# Side-chain swaps in a nanobody against a VRR-NUC domain-containing protein

Our target is a VRR-NUC domain-containing protein, or possibly one domain of it: MKSREAQEQAVVISWCKMQENIYPALKNIYAIPNGGYRNKIEAKNLKLQGVKSGVPDLHLAYPNSFYHGLYIEMKWGKNKPTENQEDWIKRLSAVGYKCEVCWSSEEGIEVIKQYLGIK

Our starting nanobody, numbered sequentially along the chain, is: QLQLQESGPGLVKPSETLSLTCTVSGGSINSVDYRWGWIRQPPGKGLEWIGHIDQTGFASYNPSLENRVTISVDTSKNQFSLKLSSVTAADTAVYYCARRKLTSPDFDHRGQGTLVTVSS

Backbone model:
């Protein structure tokens, strides 16, 4: 995970934690580990435990009237999803999840608000 | 070849509702890969995103406009629409409909635009 992307992701998570007592659905967001391993032993162990590369960064495990849940891929600048990430997005979308790509924390927060019908 | 065409009244009175339709030809609006959006450019200013809608009818809006904007989709007519209520002179702009690939931050196709003037 790139340092700037990680910073923007942390802002999204911080906002969710600040708002979760008002909007309990926000308690259902979590980050999916899918890269950034420090060494070969750690990477092998996590793969054996089922960690997969390319999965979107965040999952809001809460349905709305349109979708079973929301996945968010965090990006920064002009970076685009990799082919592996696009494949994940397509598969998840095909089975009824909403998938979004966000290039800032502001976009990520707005996507979550729209998904839950907040404000 | 994909084409997007805006249609609707070019003159709207203050406090009324601005209403536009985008007709899509040469491609299908019913796709998981794309979002269908509205953007505008006030005279002498930059482009402003209004919102977009996916093929299921799920819309997302610019927070500064969300209380006044509704975007709808009609897949059977291959069209999507914009309604902006309670308009003022600040809403005078060239309005564009556009397509964006889900995996890109930029629109890849845009209509020619239609000027909507809010005036008594």
């Amino acid at each position: 995970m790139k340092s700037r992307e990680a910073q923007e992701q942390a802002v999204v998570i911080s906002w969710c934690k600040m708002q979760e007592n008002i909007y309990p659905a926000l308690k259902n967001i979590y980050a999916i580990p899918n890269g950034g391993y420090r060494n070969k032993i750690e990477a092998k162990n996590l793969k054996l435990q089922g960690v997969k590369s390319g999965v979107p960064d965040l999952h809001l495990a809460y349905p709305n009237s349109f979708y079973h849940g929301l996945y968010i891929e965090m990006k920064w600048g002009k970076n685009k999803p990799t082919e592996n990430q696009e494949d994940w997005i397509k598969r998840l979308s095909a089975v009824g999840y909403k998938c979004e790509v966000c290039w800032s924390s502001e976009e990520g927060i707005e996507v979550i608000k729209q998904y839950l019908g907040i404000k | 070849q994909l084409q997007l065409q805006e249609s609707g009244p070019g003159l709207v009175k203050p406090s009324e509702t601005l209403s536009l339709t985008c007709t899509v030809s040469g491609g299908s609006i019913n796709s998981v890969d794309y979002r269908w959006g509205w953007i505008r450019q006030p005279p002498g200013k930059g482009l402003e995103w209004i919102g977009h809608i996916d093929q299921t009818g799920f819309a997302s809006y610019n927070p500064s406009l969300e209380n006044r904007v509704t975007i709808s989709v009609d897949t059977s007519k291959n069209q999507f629409s914009l309604k902006l209520s309670s308009v003022t002179a600040a809403d005078t702009a060239v309005y564009y409909c556009a397509r964006r690939k889900l995996t890109s931050p930029d629109f890849d196709h845009r209509g020619q635009g239609t000027l909507v003037t809010v005036s008594s």

Every structure and every effect on binding here is a computer prediction rather than a measurement.

## Round 1: Gly57Val/Asp106Gln

We check Gly57Val/Asp106Gln in silico, and it looks like a downgrade from the starting design, our first reference. In the binder, CDR2's Gly57 only grazes target Phe66, while CDR3's Asp106 forms a salt bridge with target Lys78. After the swaps, the binder cannot be placed reliably. Added bulk or lost charge could be responsible, but we cannot separate them, and we keep neither swap.

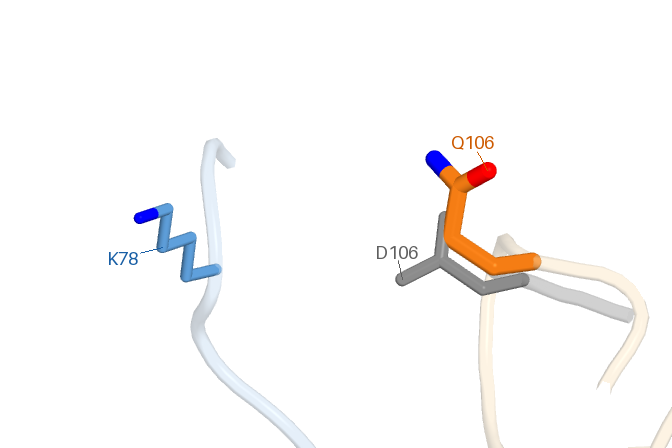
Asp106Gln beside target Lys78, with the old side chain gray, the new one orange and the target blue. Dashes in these pictures mark polar contacts in a single prediction; the text follows the consensus of the predictions, so the two can differ.

## Round 2: Arg100Tyr

Given Arg100Tyr, predicted binding stays about level. This CDR3 arginine brushes target Glu100, and the tyrosine finds no lasting partner. Elsewhere, gains and losses may cancel: binder Ser60 gains a hydrogen bond to target Gln114, for example, while binder Asp106 loses its salt bridge. The reference stands.

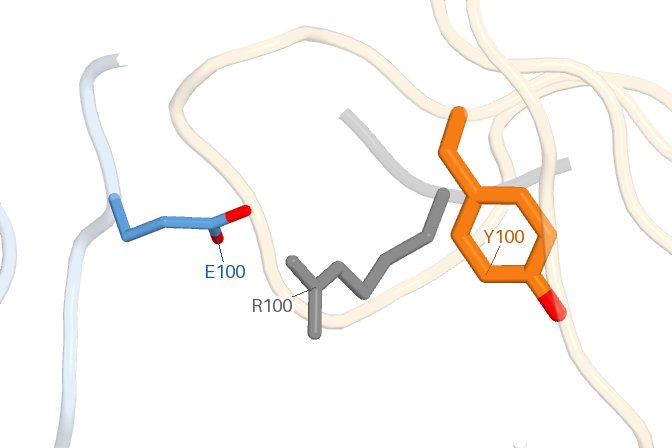
Arg100Tyr, shown with target Glu100.

## Round 3: Asp54Ile/Thr56Val

When Asp54Ile/Thr56Val is introduced into the reference, modelled binding weakens. Both original CDR2 residues hydrogen-bond to target Tyr67, and Asp54 also pairs with target Lys98. Their hydrocarbon replacements can do neither job, which may be why no convincing complex emerges. We discard the pair.

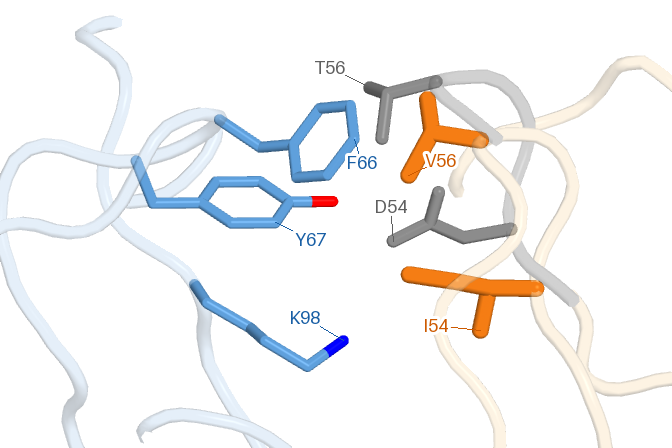
Asp54Ile/Thr56Val near target Phe66, Tyr67 and Lys98.

## Round 4: Asp54Tyr

Checked computationally, Asp54Tyr looks like a wash. The binder gives up the aspartate's bonds to target Tyr67 and Lys98, but the tyrosine lies against Lys98 and hydrogen-bonds to both it and target Glu100. So a negative charge seems dispensable here if something else engages that lysine. We stay with aspartate.

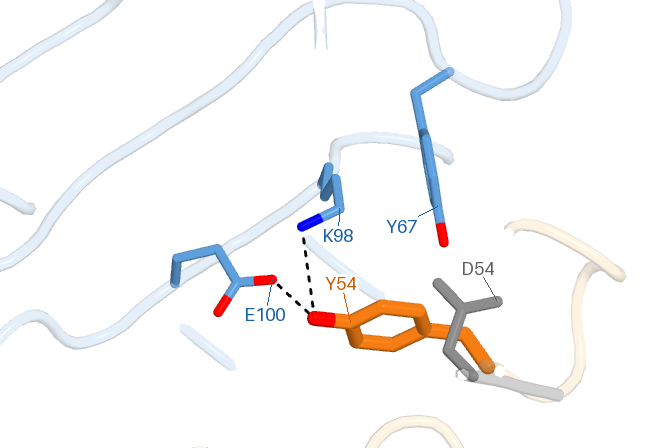
Asp54Tyr among target Tyr67, Lys98 and Glu100.

## Round 5: Pro105Tyr

With Pro105Tyr, computed binding holds roughly steady. In CDR3, the proline rests against target Lys80 and Trp103. Tyrosine keeps the tryptophan contact and trades Lys80 for target Lys78, apparently exchanging one surface for a similar one. Proline stays in the reference.

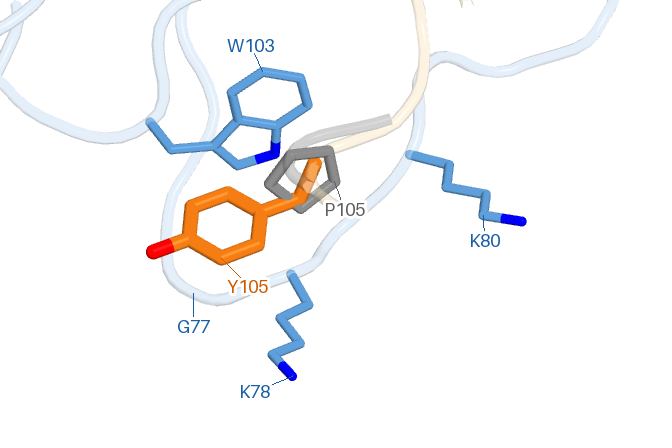
Pro105Tyr with target Gly77, Lys78, Lys80 and Trp103.

## Round 6: Phe58Asn/Asp106Gln

Putting Phe58Asn/Asp106Gln into the reference weakens predicted binding. The binder's Phe58, in CDR2, nestles among target Phe66, Tyr67, Lys98, Gln114 and Tyr115, and a small polar asparagine probably fills that aromatic-rich patch poorly. But the charge facing target Lys78 goes too, and we have no dependable structure to apportion the blame. Both swaps are dropped.

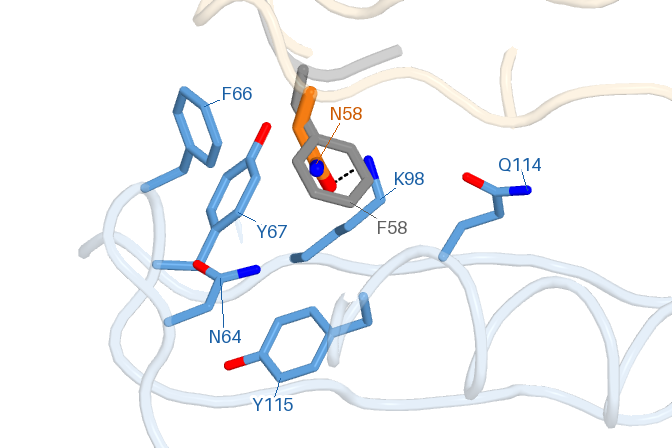
Phe58Asn amid target Asn64, Phe66, Tyr67, Lys98, Gln114 and Tyr115.

## Round 7: Phe58Arg

We run Phe58Arg in silico, and it comes out as a downgrade. This time the ring alone is replaced, and the binder again has no well-defined position. Arginine is large, so size is evidently not enough. The patch likely prefers an aromatic ring, and a positive charge may sit badly beside target Lys98. We keep phenylalanine.

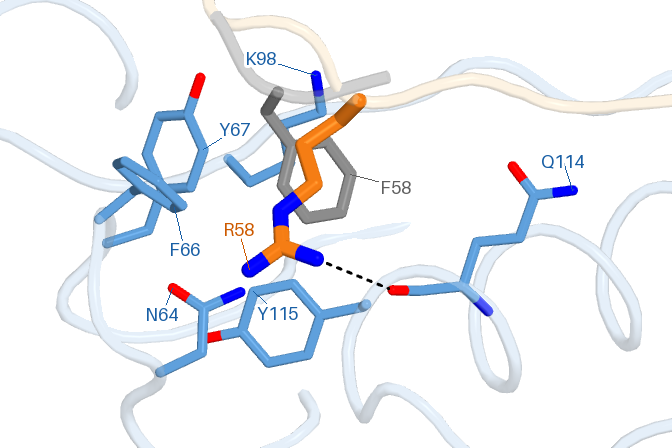
Phe58Arg with target residues including Phe66, Tyr67, Lys98 and Tyr115.

## Round 8: Arg35Gln

Given Arg35Gln, predicted binding rises sharply. This CDR1 arginine looks useful, with a salt bridge to target Glu100 and a hydrogen bond to the backbone of target Cys99. Yet it also holds a positive charge near target Lys98. Neutral glutamine merely skims Lys98 and Glu100, and binder Leu102 loses its contact with Glu100.

Why would less contact help? Plausibly, repulsion from the lysine and the cost of burying a charge outweigh the arginine's bonds. This design becomes the reference.

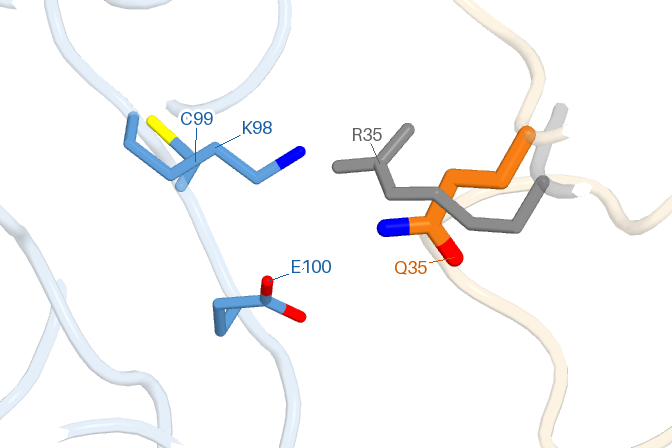
Arg35Gln opposite target Lys98, Cys99 and Glu100.

## Round 9: Val32Thr/Ser104Gly

When Val32Thr/Ser104Gly enters the new reference, modelled binding is greatly weakened. Beforehand, Val32 in CDR1 leans on target Ser93, and Ser104 in CDR3 just reaches target Trp103. Afterward, there is no trustworthy arrangement to inspect. Added polarity or a floppier loop might matter, but such light contacts don't explain so large a loss. We carry neither forward.

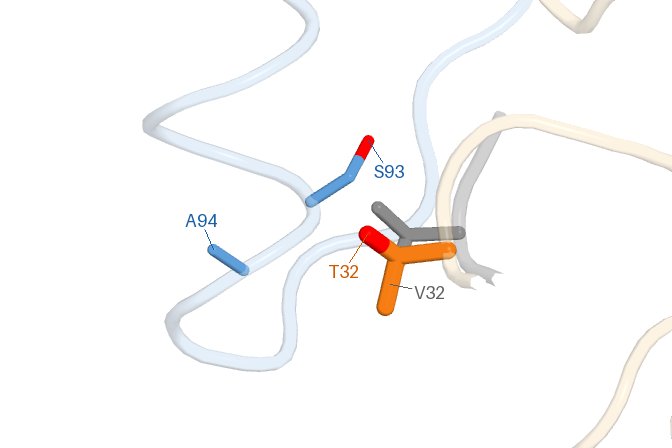
Val32Thr next to target Ser93 and Ala94.

## Round 10: Pro105Arg

Tested in silico, Pro105Arg looks like an upgrade. Arginine preserves the proline's contact with target Trp103 and adds a salt bridge to target Glu107, although binder Glu66 loses one with target Lys119. Tyrosine also touched Trp103, in an earlier reference, without helping, so the new charge pair is the likely benefit. Arg105 joins the reference.

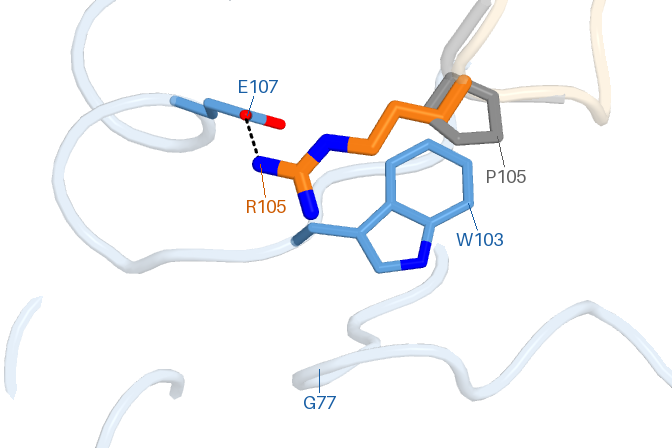
Pro105Arg alongside target Gly77, Trp103 and Glu107.

## Round 11: Thr103Asn

With Thr103Asn, computed binding drops steeply. This CDR3 threonine hydrogen-bonds to target Glu86 and fits against both Glu86 and Ile89. Asparagine makes only glancing contact with target Pro81, Glu86 and Val101.

The effects spread. Binder Leu102 gains contact with target Ile89, but the salt bridges from binder Asp33 to target Lys90 and from binder Lys101 to target Glu86 disappear. Threonine's hydroxyl and methyl may together seat the binder on this helix, and we retain it.

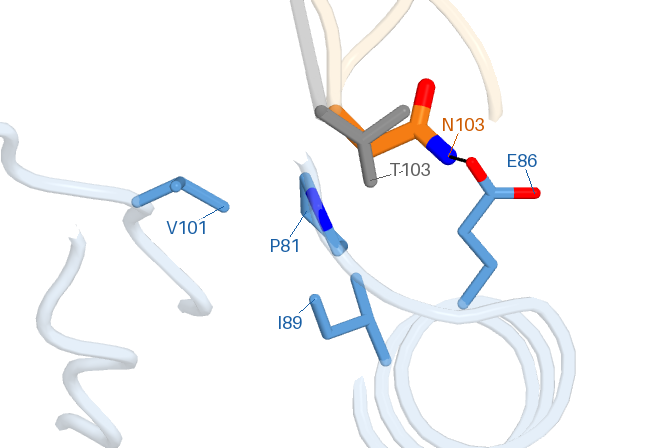
Thr103Asn with target Pro81, Glu86, Ile89 and Val101.

## Round 12: Val32Ile/Leu102Ile

Introducing Val32Ile/Leu102Ile improves predicted binding. The longer side chain at binder position 32 still touches target Ser93 and now reaches Ala94. In CDR3, position 102 shifts from target Cys99 to Ile89. Both suggest a snugger nonpolar fit along the same helix, though we cannot credit either alone. The pair goes into the reference.

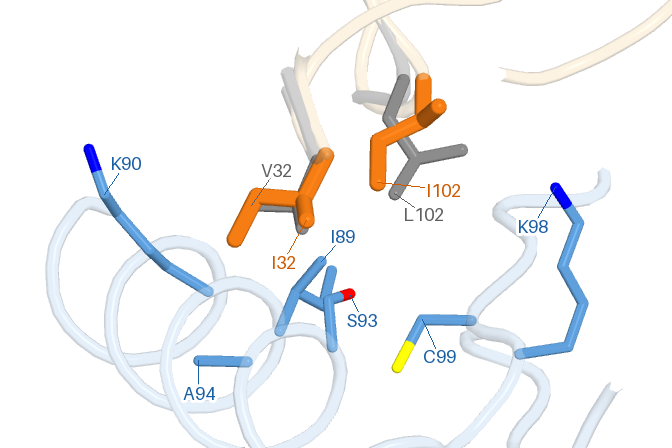
Val32Ile/Leu102Ile with target residues including Ile89, Ser93, Ala94 and Cys99.

## Round 13: Asp33Glu/Phe58Tyr

We check Asp33Glu/Phe58Tyr by computation, and it looks like a tie. In CDR1, glutamate maintains the salt bridge to target Lys90. The tyrosine occupies the phenylalanine's patch, losing target Gln114 but hydrogen-bonding to the backbone of target Tyr115. Meanwhile, binder Glu66 approaches the like-charged target Glu110. Conserving the acid and the ring seems sufficient, and the reference is unchanged.

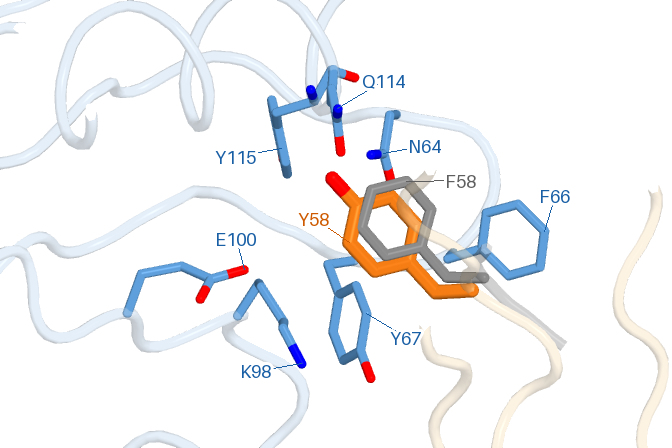
Phe58Tyr with target residues including Phe66, Tyr67, Gln114 and Tyr115.

## Round 14: Asp54Gly

Given Asp54Gly, expected binding falls. Glycine loses the hydrogen bond to target Tyr67 and the salt bridge to target Lys98, and binder Phe58 slips away from target Gln114. Recall that tyrosine here supplied replacement contacts and broke even. Glycine supplies none, which probably accounts for the difference. Asp54 stays.

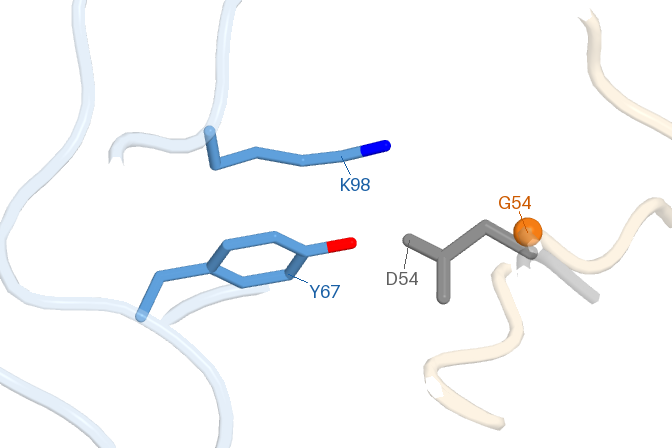
Asp54Gly facing target Tyr67 and Lys98.

## Round 15: Ser60Leu/Tyr61Leu

When Ser60Leu/Tyr61Leu is added to the reference, modelled binding improves. In CDR2, Ser60 touches target Gln114, and leucine extends that contact to target Val111, a natural hydrophobic partner. Binder position 61 hydrogen-bonds to Gln114 through its backbone, so that bond survives the swap.

Elsewhere, binder Gln35 gains a hydrogen bond to target Glu100, and framework Pro63 meets target Glu110, though binder Glu66 also nears that acid. Leu60 is a tempting explanation, but the swaps come together, and we adopt both.

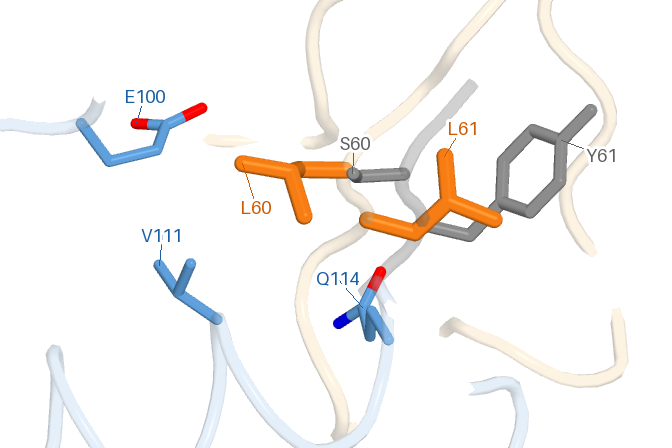
Ser60Leu/Tyr61Leu with target Glu100, Val111 and Gln114.

## Round 16: Asp33Tyr/Asp54Thr

Checked in silico, Asp33Tyr/Asp54Thr looks like a step down. Binder Tyr33 lies against target Lys90, and binder Thr54 keeps the hydrogen bond to target Tyr67, but the salt bridges to target Lys90 and Lys98 are gone. Binder Ile32 also loses target Ser93, and binder Gln35 its bond to target Glu100. The missing charge pairs are a plausible cause, in unknown shares. We take neither swap.

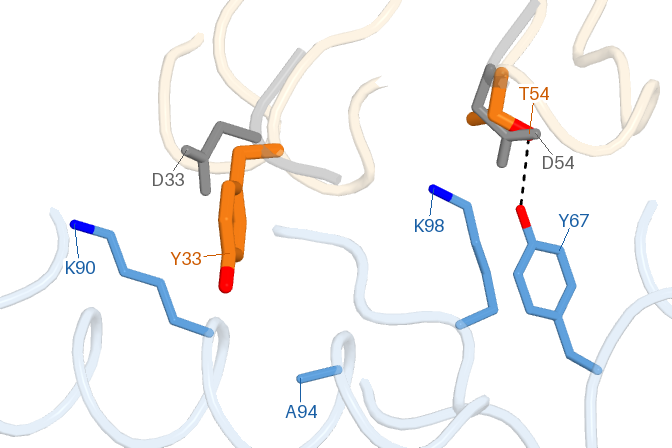
Asp33Tyr/Asp54Thr with target Tyr67, Lys90, Ala94 and Lys98.

## The final design: Val32Ile/Arg35Gln/Ser60Leu/Tyr61Leu/Leu102Ile/Pro105Arg

Our best design is the one from round 15. It is predicted to bind far better than the start, and its interface is modelled with confidence.

Here is its sequence: QLQLQESGPGLVKPSETLSLTCTVSGGSINSIDYQWGWIRQPPGKGLEWIGHIDQTGFALLNPSLENRVTISVDTSKNQFSLKLSSVTAADTAVYYCARRKITSRDFDHRGQGTLVTVSS

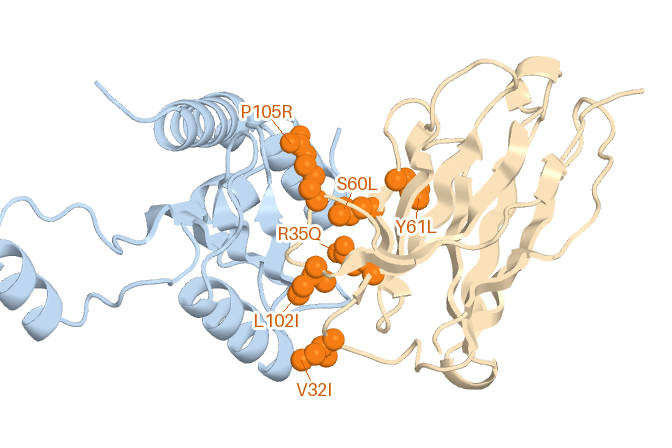
The whole final complex, with the target pale blue, the binder pale orange and the side chains that differ from the start as orange spheres.

## What this target wants from a binder

In CDR2, the predictions favor an aromatic ring at binder position 58, against target Phe66, Tyr67 and Tyr115. They favor a residue at 54 that engages target Lys98, as aspartate and tyrosine do, with binder Thr56 bonding to target Tyr67 nearby. The leucines at 60 and 61 are favored as a pair, beside target Val111 and Gln114.

Along the target helix from Glu86 to Ala94, they favor binder Thr103, the paired isoleucines at 32 and 102, and probably an acid at 33 for target Lys90. Positive charge depends on its neighbors: arginine suits binder position 105, by target Trp103 and Glu107, while neutral glutamine does much better at 35, near target Lys98.

And what should we avoid? The predictions argue against arginine at binder position 35 or 58, glycine at 54 and asparagine at 103. They also disfavor Gly57Val/Asp106Gln, Phe58Asn/Asp106Gln, Asp54Ile/Thr56Val, Asp33Tyr/Asp54Thr and especially Val32Thr/Ser104Gly, though each of those warnings applies to the pair as a whole.